Q: The target is Mu-like prophage protein gp16 from Betaproteobacteria. The site mixes nonpolar side chains with acids, bases and a loop whose backbone can form hydrogen bonds. How can an antibody cover the greasy parts without leaving polar groups unpartnered?

The target sequence is: MKTTHRPALLAKVHIARKELALQDDAYRALLVQLTGKTSAKDLDEPALEKVLAHFTKCGWQPAKSTAKKHGQRPQTVKSRQAYIGKIEALLADAGRHWSYAQALASRMFGVEKLEWCDDDQVRSVMVALEIEARRHGRGR

The starting antibody Fv is: VH: QVQLVQSGAEVKKPGASVKVSCKAFGYTDTESAMHWVRQAPGQGLEWVGWILPLVDRTRYAQKFQGRVTMTRDTSISTAYMELSRLRSDDTAVYYCARPSYNSSSALASWGQGTMVTVSS VL: DIQMTQSPSSVSASVGDRVTIACQASQYIYSRLNWYQQRPGKAPQLLIYAASTLYSGVPSRFSGSGSGTDFTLTINSLQPEDFATYYCQQSLSAPYTFGGGTKLEIK

The two are predicted to dock like this:
Amino acid sequence: MKTTHRPALLAKVHIARKELALQDDAYRALLVQLTGKTSAKDLDEPALEKVLAHFTKCGWQPAKSTAKKHGQRPQTVKSRQAYIGKIEALLADAGRHWSYAQALASRMFGVEKLEWCDDDQVRSVMVALEIEARRHGRGR
Amino acid sequence: QVQLVQSGAEVKKPGASVKVSCKAFGYTDTESAMHWVRQAPGQGLEWVGWILPLVDRTRYAQKFQGRVTMTRDTSISTAYMELSRLRSDDTAVYYCARPSYNSSSALASWGQGTMVTVSS
Amino acid sequence: DIQMTQSPSSVSASVGDRVTIACQASQYIYSRLNWYQQRPGKAPQLLIYAASTLYSGVPSRFSGSGSGTDFTLTINSLQPEDFATYYCQQSLSAPYTFGGGTKLEIK
Repeated sequence: MKTTHRPALLAKVHIARKELALQDDAYRALLVQLTGKTSAKDLDEPALEKVLAHFTKCGWQPAKSTAKKHGQRPQTVKSRQAYIGKIEALLADAGRHWSYAQALASRMFGVEKLEWCDDDQVRSVMVALEIEARRHGRGR
Repeated sequence: QVQLVQSGAEVKKPGASVKVSCKAFGYTDTESAMHWVRQAPGQGLEWVGWILPLVDRTRYAQKFQGRVTMTRDTSISTAYMELSRLRSDDTAVYYCARPSYNSSSALASWGQGTMVTVSS
Repeated sequence: DIQMTQSPSSVSASVGDRVTIACQASQYIYSRLNWYQQRPGKAPQLLIYAASTLYSGVPSRFSGSGSGTDFTLTINSLQPEDFATYYCQQSLSAPYTFGGGTKLEIK
């Protein structure tokens, strides 16, 4: 509560939506379901905290340090380490938290954590990030 | 609530191909993988593969590799499974199915099934 | 490929009975095990995912347990609508294989 200032809460909602890779229609539906409003700008502090609590249950973690900036690297079996390394580089280049990649895996395959993905699933997350990077003129 | 509606029953001769469609209605996540599962008459469930529409990637069970092709048309929320060089033992009901968010890849939504009969 | 072995292949029981269905994986699958119910002429329906988590809308008389290689579906106080075929499925790695099924018949 000591940092529960409305502008800060609103900024966190926007960051969390972006880091969880929520499409606009899914995001709007979620806001309506949780608060009855279609825009985060119309939410008071209690409603914004409710939305952030929900995002935390979905695996979003606010950044605070180097791990804060990008999140914790998933612990995976050796056969997937190269894909995880490529994903890490793509996230870092885009300034994105690991929760972005986790949200893709959850939307694509219904998998709760990247370390629970099989090789083809992890590779699919990597390919999605590569396509996004090329579309925005970022490194490979 | 997602509803999956499949194309109608098909009767084919050995050696032909069949293409089954699966259209999603209601809230649709175009990033979610579509799985295909078949069931021969009186038999159990057999996983065929998945297609991931977002990046146009597929994974097939080895048994079907080289004979199955999964495609999609995201503009009409429809996935397709084509099976070529049909044999009598391909006679089965073919289901499309989709996982839900954070369900350990469990198949939460299923189409009604499409009967494909292969007979001379 | 991961083989899934279900037992028994069929069971006869009465309304109100308690039934237990076993599923065994050929290798360690953690809790990546799902259970489905299939009524005659219908598509399968998800009952349980992650070995023990009931899917939305599934009655509490259904429960799942186990981890690693040995899993159990339990149905307490059978109802007439529970007479169906039950399948386990591993969701650890493709191909996402199913067990052979257990047909639950009315006695």

A: Comparing variants offers some clues. All structures and binding outcomes here are computed, and no experiment supports them. Antibody residues are marked heavy or light, and numbering runs sequentially along each chain. Each step is compared with the running best, initially the starting Fv.

Q: What does heavy Ser100Gly + Ser103Thr do in CDR-H3?

A: Heavy Ser100 only grazes target Gly110, while heavy Ser103 bonds to it backbone to backbone. The pair is predicted to boost binding and becomes the running best. Both contacts persist unchanged, so they don't explain the gain, and neither replacement can be credited alone.

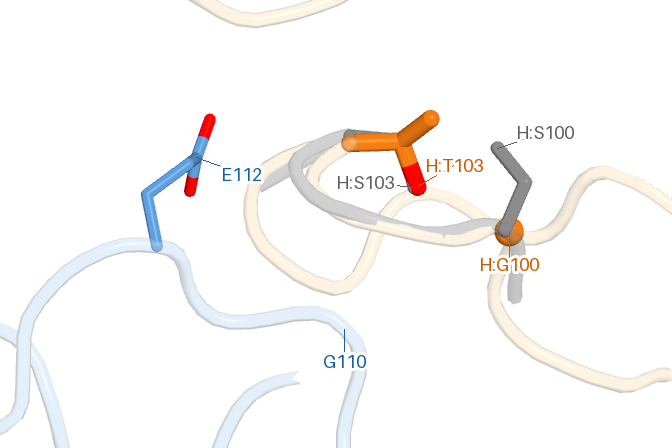
Heavy Ser100Gly + Ser103Thr beside target Gly110 and Glu112, with old side chains gray, new ones orange and target residues blue. Throughout, dashed lines are the polar contacts of just the one model drawn; the text goes by what most predictions agree on, which may be fewer bonds.

Q: What about heavy Asp29Phe + Trp50Gln + Val55Ile?

A: Heavy Asp29, in CDR-H1, brushes target Arg107. In CDR-H2, heavy Trp50 rests against target Phe109 and Asp120, and heavy Val55 against target Val127, Ala128 and Ile131. Computed binding goes up, and all three replacements are carried forward.

The pose shifts: heavy Ile55 meets target Ser124 and Val127, heavy Gln50 hardly reaches target Phe109, and heavy Phe29 has no lasting contact. Heavy Arg59 gains a salt bridge to target Asp118, while heavy Glu31 loses one to target Arg107. The altered fit may outweigh the lost aromatic packing.

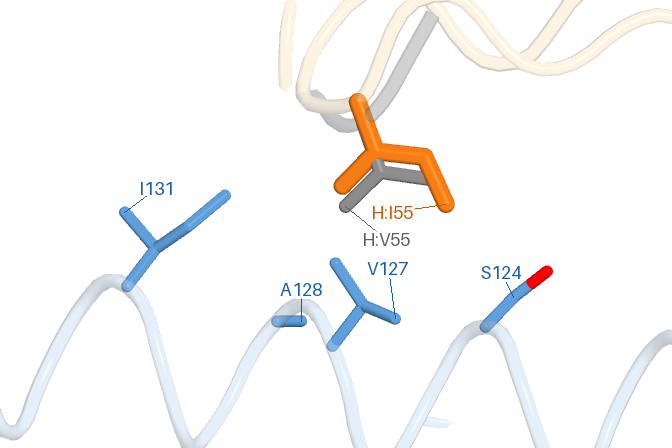
Heavy Val55Ile near target Ser124, Val127, Ala128 and Ile131, with the old binder laid onto the new pose.

Q: How does heavy Glu31Asp + Gln50Trp compare?

A: Heavy Glu31, in CDR-H1, shares a backbone hydrogen bond with target Met108, and heavy Gln50 skims target Phe109. Predicted affinity decreases, so the running best stands. Heavy Asp31 keeps the bond, and heavy Trp50 again covers target Phe109 and Asp120. Losses elsewhere, including a backbone hydrogen bond between heavy Asn102 and target Ser106, may offset that packing.

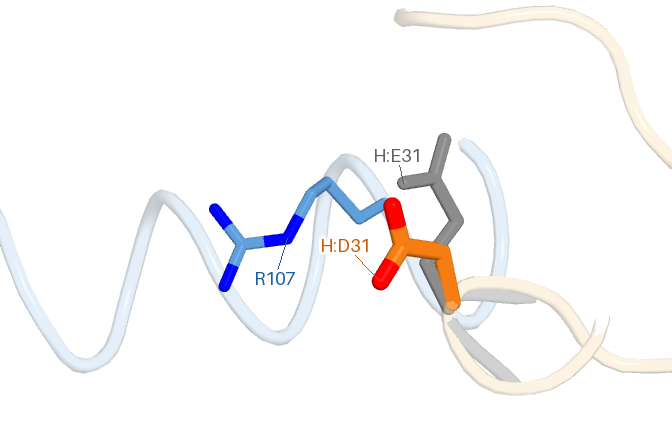
Heavy Glu31Asp near target Arg107, with the old binder laid onto the new pose.

Q: And heavy Gln50Trp + Ser105Gly?

A: Heavy Gln50 still just skims target Phe109. Heavy Ser105, in CDR-H3, hydrogen-bonds to the backbones of target Phe109 and Gly110. Predicted affinity increases, making this the running best.

In a shifted pose, heavy Trp50 lies against target Phe109 and Asp120, and heavy Gly105 keeps the bond to target Gly110. Heavy Ala33 regains contact with target Phe109, and heavy Glu31 its salt bridge to target Arg107. Glycine may let the loop settle while the large ring covers nonpolar surface. The previous step also restores tryptophan, so its accompanying replacement seems to matter.

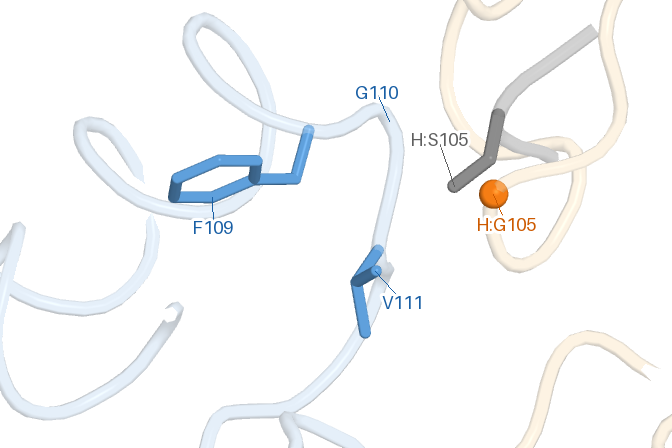
Heavy Ser105Gly beside target Phe109, Gly110 and Val111.

Q: What happens with heavy Arg57Lys + light Leu92Phe + light Tyr96Arg?

A: Heavy Arg57, in CDR-H2, forms a salt bridge with target Asp120, hydrogen-bonds to its backbone and to target Ser124, and leans on the like-charged target Arg123. In CDR-L3, light Leu92 grazes target Asp118, and light Tyr96 hydrogen-bonds to target Asp118 and Gln121. Computed binding goes down sharply, and the set is dropped.

The pose moves. Heavy Lys57 retains the salt bridge without those hydrogen bonds, while light Phe92 and Arg96 merely brush target Trp116 and Phe109, respectively. Losing polar contacts on both chains probably contributes.

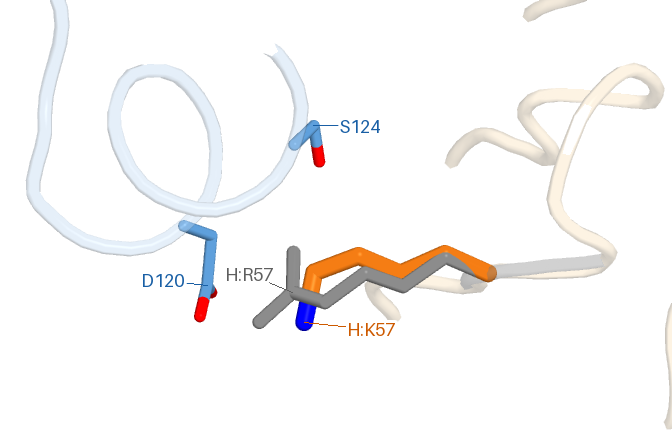
Heavy Arg57Lys near target Asp120 and Ser124, with the old binder laid onto the new pose.

Q: What follows from heavy Glu31Gln + Thr103Tyr?

A: Heavy Glu31 pairs with target Arg107 and bonds to the backbone of target Met108, while heavy Thr103 bonds to that of target Gly110. Predicted affinity is essentially unchanged, and neither replacement is kept. Both backbone bonds survive, as they need no particular side chain. The salt bridge disappears, suggesting it is dispensable in this combination.

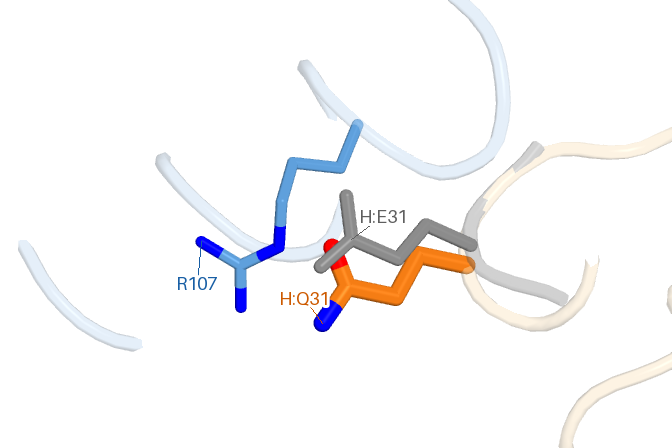
Heavy Glu31Gln beside target Arg107.

Q: How about heavy Glu31Asp + Arg57Ile + Leu107Phe?

A: Heavy Glu31 and Arg57 hold salt bridges to target Arg107 and Asp120, respectively, and heavy Leu107, in CDR-H3, has no consistent contact. Computed binding stays about level, leaving the running best in place.

Both bridges vanish, though heavy Asp31 still touches target Arg107. Heavy Ile57 rests on target Val127, and heavy Phe107 remains out of contact. Nonpolar packing, or relief of repulsion from target Arg123, may compensate for the lost arginine.

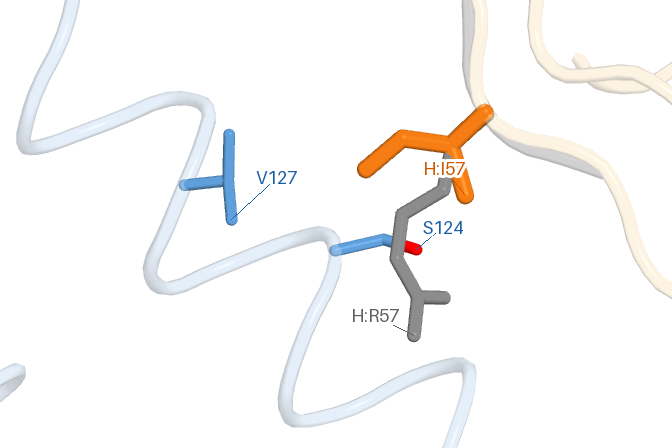
Heavy Arg57Ile near target Ser124 and Val127, with the old binder laid onto the new pose.

Q: What does light Leu92His do alone?

A: Light Leu92 scarcely reaches target Asp118. Predicted affinity holds about steady, and leucine stays. Histidine makes the same marginal contact, as suits a position at the rim, although light Arg32 loses its hydrogen bond to target Trp116.

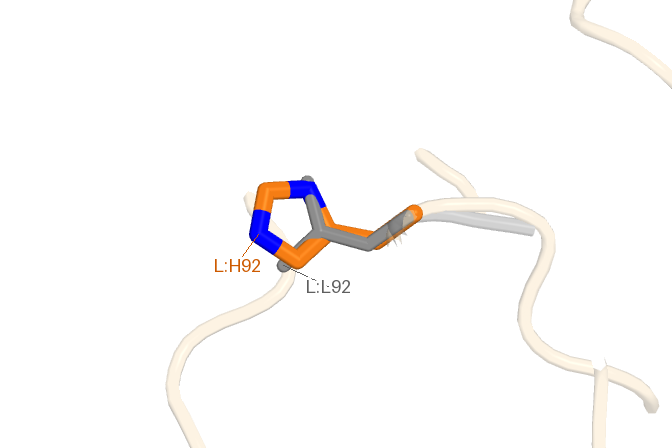
Light Leu92His, with the old binder laid onto the new pose and no target residue close enough to draw.

Q: And heavy Arg57Lys + Thr103Pro?

A: Heavy Arg57 engages target Asp120, Arg123 and Ser124, and heavy Thr103 has its backbone bond to target Gly110. This step is predicted to diminish binding greatly and is discarded. No reliable pose emerges, so contacts cannot explain it. Proline lacks an amide hydrogen and restricts the backbone, which could disturb CDR-H3, but the lysine may share responsibility.

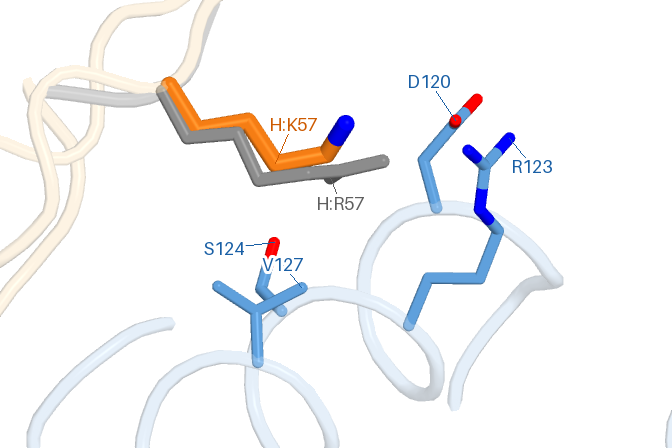
Heavy Arg57Lys near target Asp120, Arg123, Ser124 and Val127, with the variant laid onto the earlier design's pose.

Q: Where does heavy Tyr101Asn + Thr103Gln lead?

A: In CDR-H3, heavy Tyr101 lightly touches target Ser106, and heavy Thr103 bonds to target Gly110. Computed binding goes down, so both old residues remain. Heavy Asn101 grazes target Ser106, Arg107 and Gly110, and heavy Gln103 preserves the backbone bond. Neighboring heavy Ser104 loses a hydrogen bond to target Glu112, a possible cause, though other contacts are gained.

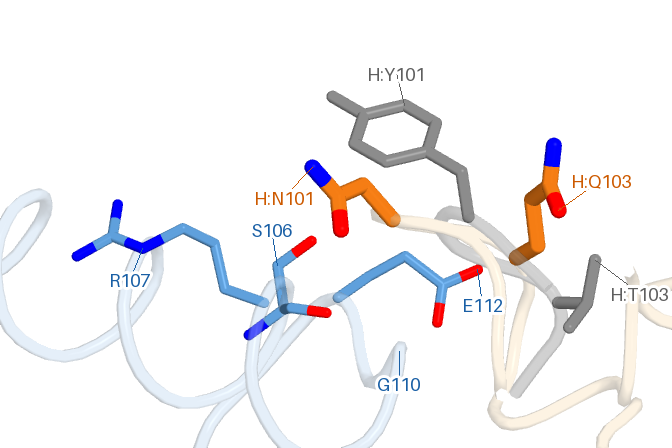
Heavy Tyr101Asn + Thr103Gln beside target Ser106, Arg107, Gly110 and Glu112.

Q: What about heavy Arg59His?

A: Heavy Arg59, in CDR-H2, sits against target Asp120 and forms a salt bridge with it. The replacement is predicted to boost binding and joins the running best. Heavy His59 keeps the packing and hydrogen-bonds to that aspartate, while heavy Arg57 loses its bond to the aspartate's backbone. With heavy Arg57 already supplying positive charge, a compact, mostly neutral partner may fit better than a second arginine.

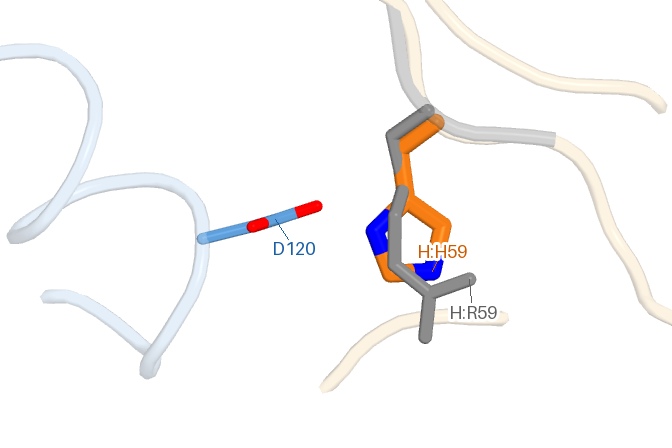
Heavy Arg59His beside target Asp120.

Q: How does heavy Pro99Lys + heavy Ser104His + light Arg32Tyr fare?

A: In CDR-H3, heavy Pro99 rests on target Phe109, and heavy Ser104 hydrogen-bonds to target Gly110 and Glu112. Light Arg32, in CDR-L1, bonds to the backbone of target Trp116. Predicted affinity decreases steeply, and nothing is retained. The pose is too uncertain to assign contacts. Charge beside the phenyl ring or extra bulk against the target loop could be to blame, but that is conjecture.

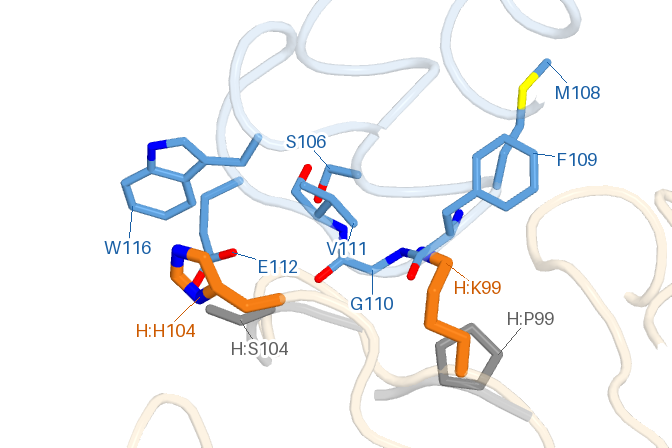
Heavy Pro99Lys + Ser104His near target Phe109, Gly110, Glu112 and their neighbors, with the variant laid onto the earlier design's pose.

Q: What comes of heavy Arg57Lys + light Ala94Ser?

A: Heavy Arg57 now bridges to target Asp120, hydrogen-bonds to target Ser124 and lies along target Arg123 and Val127. Light Ala94, in CDR-L3, makes a backbone hydrogen bond to target Asp118. The pair is predicted to diminish binding and is set aside.

Light Ser94 keeps its bond. Heavy Lys57 touches target Ser124 but loses the salt bridge and hydrogen bond while remaining near target Arg123. Lysine may bear the repulsion without arginine's fuller network to offset it.

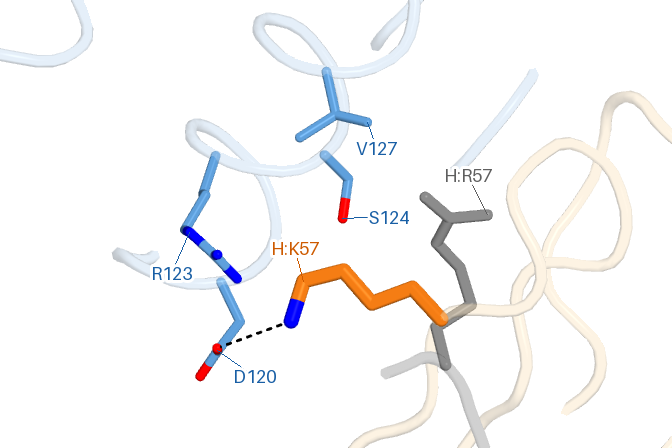
Heavy Arg57Lys beside target Asp120, Arg123, Ser124 and Val127.

Q: And heavy Asn102Ser + heavy Gly105Thr + light Ser93Gly?

A: Heavy Asn102 hydrogen-bonds to target Ser106 and contacts target Glu112, heavy Gly105 bonds to target Gly110, and light Ser93 brushes target Asp118. Computed binding goes down a long way, so the running best holds.

Each new residue keeps its main partner, but hydrogen bonds disappear between heavy Ser104 and target Glu112, and between light Ala94 and target Asp118. Branched threonine may crowd a loop that accommodates serine or glycine, though its effect isn't isolated.

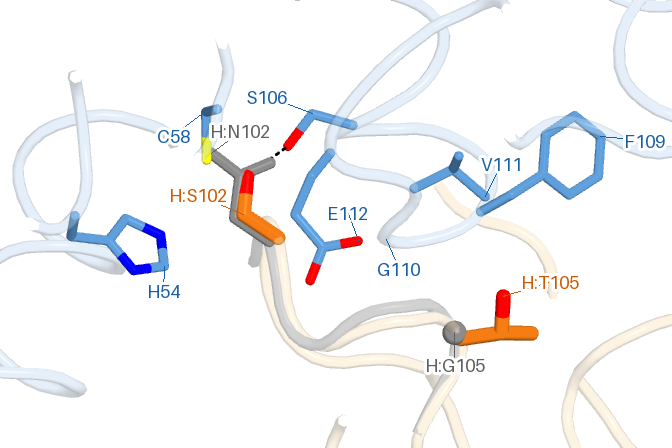
Heavy Asn102Ser + Gly105Thr near target residues including Ser106, Phe109, Gly110 and Glu112, with the old binder laid onto the new pose.

Q: What does heavy Trp50Leu + Arg57Gln do?

A: Heavy Trp50 covers target Phe109 and Asp120, and heavy Arg57 spans the target helix from Asp120 to Val127. There is a large decrease in predicted affinity, and the pair is left out. Heavy Leu50 makes no lasting contact, and heavy Gln57 keeps only a hydrogen bond to target Ser124. Heavy Ala33 also lets go of target Phe109, and heavy His59 loses its hydrogen bond to target Asp120. Uncovering both target residues together is the likely cost.

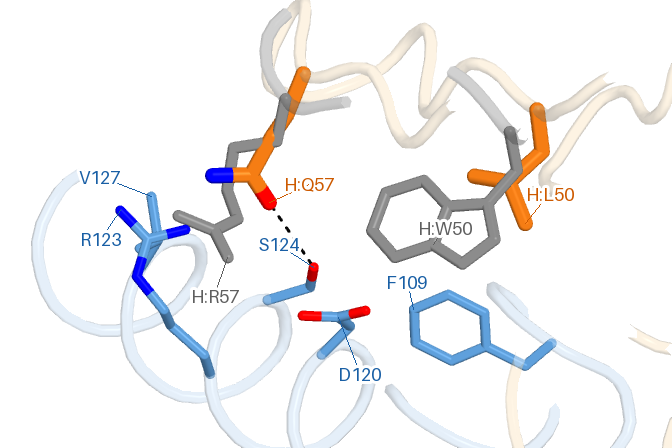
Heavy Trp50Leu + Arg57Gln beside target Phe109, Asp120, Arg123, Ser124 and Val127.

Q: Which design comes out best overall?

A: It carries heavy Asp29Phe + Val55Ile + Arg59His + Ser100Gly + Ser103Thr + Ser105Gly, with heavy Trp50 restored and the light chain unchanged. Its predicted binding is far better than the start's, and its interface is modelled with confidence.

Its sequence is: VH: QVQLVQSGAEVKKPGASVKVSCKAFGYTFTESAMHWVRQAPGQGLEWVGWILPLIDRTHYAQKFQGRVTMTRDTSISTAYMELSRLRSDDTAVYYCARPGYNTSGALASWGQGTMVTVSS VL: DIQMTQSPSSVSASVGDRVTIACQASQYIYSRLNWYQQRPGKAPQLLIYAASTLYSGVPSRFSGSGSGTDFTLTINSLQPEDFATYYCQQSLSAPYTFGGGTKLEIK

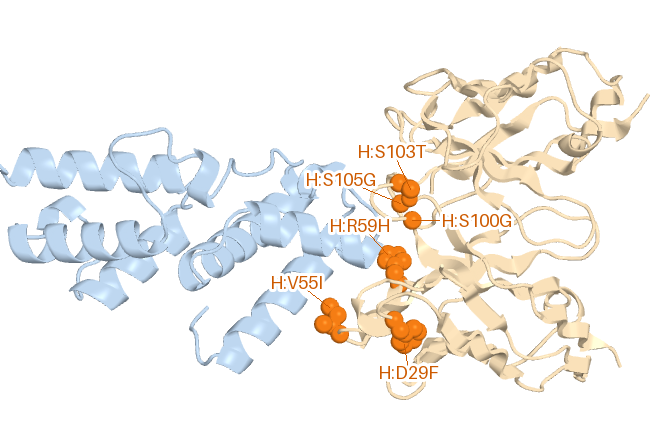
The whole final complex, with the target pale blue, the binder pale orange and side chains that differ from the start as orange spheres.

Q: So what does this target want from a binder?

A: The predictions favor nonpolar cover for target Met108 and Phe109, supplied by heavy Ala33, Trp50, Leu52 and Pro99, with heavy Ile55 along the helix around target Val127. They also favor a CDR-H3 backbone that bonds to target Gly110, with polar heavy Asn102 and small heavy Ser104 and Gly105.

Around target Asp118, Asp120 and Gln121, the preferred partners are hydrogen bonders: light Tyr96, heavy Arg57 and heavy His59, the only replacement with an isolated predicted gain. Salt bridges appear negotiable, since combinations containing heavy Gln31 or Ile57 leave computed binding level.

The predictions argue against heavy Lys57, which fares poorly in every combination tried, and against heavy Lys99, Pro103, His104 or Thr105, light Arg96, and heavy Leu50 paired with Gln57. All of these arrive with other replacements, so the warnings apply most firmly to the combinations.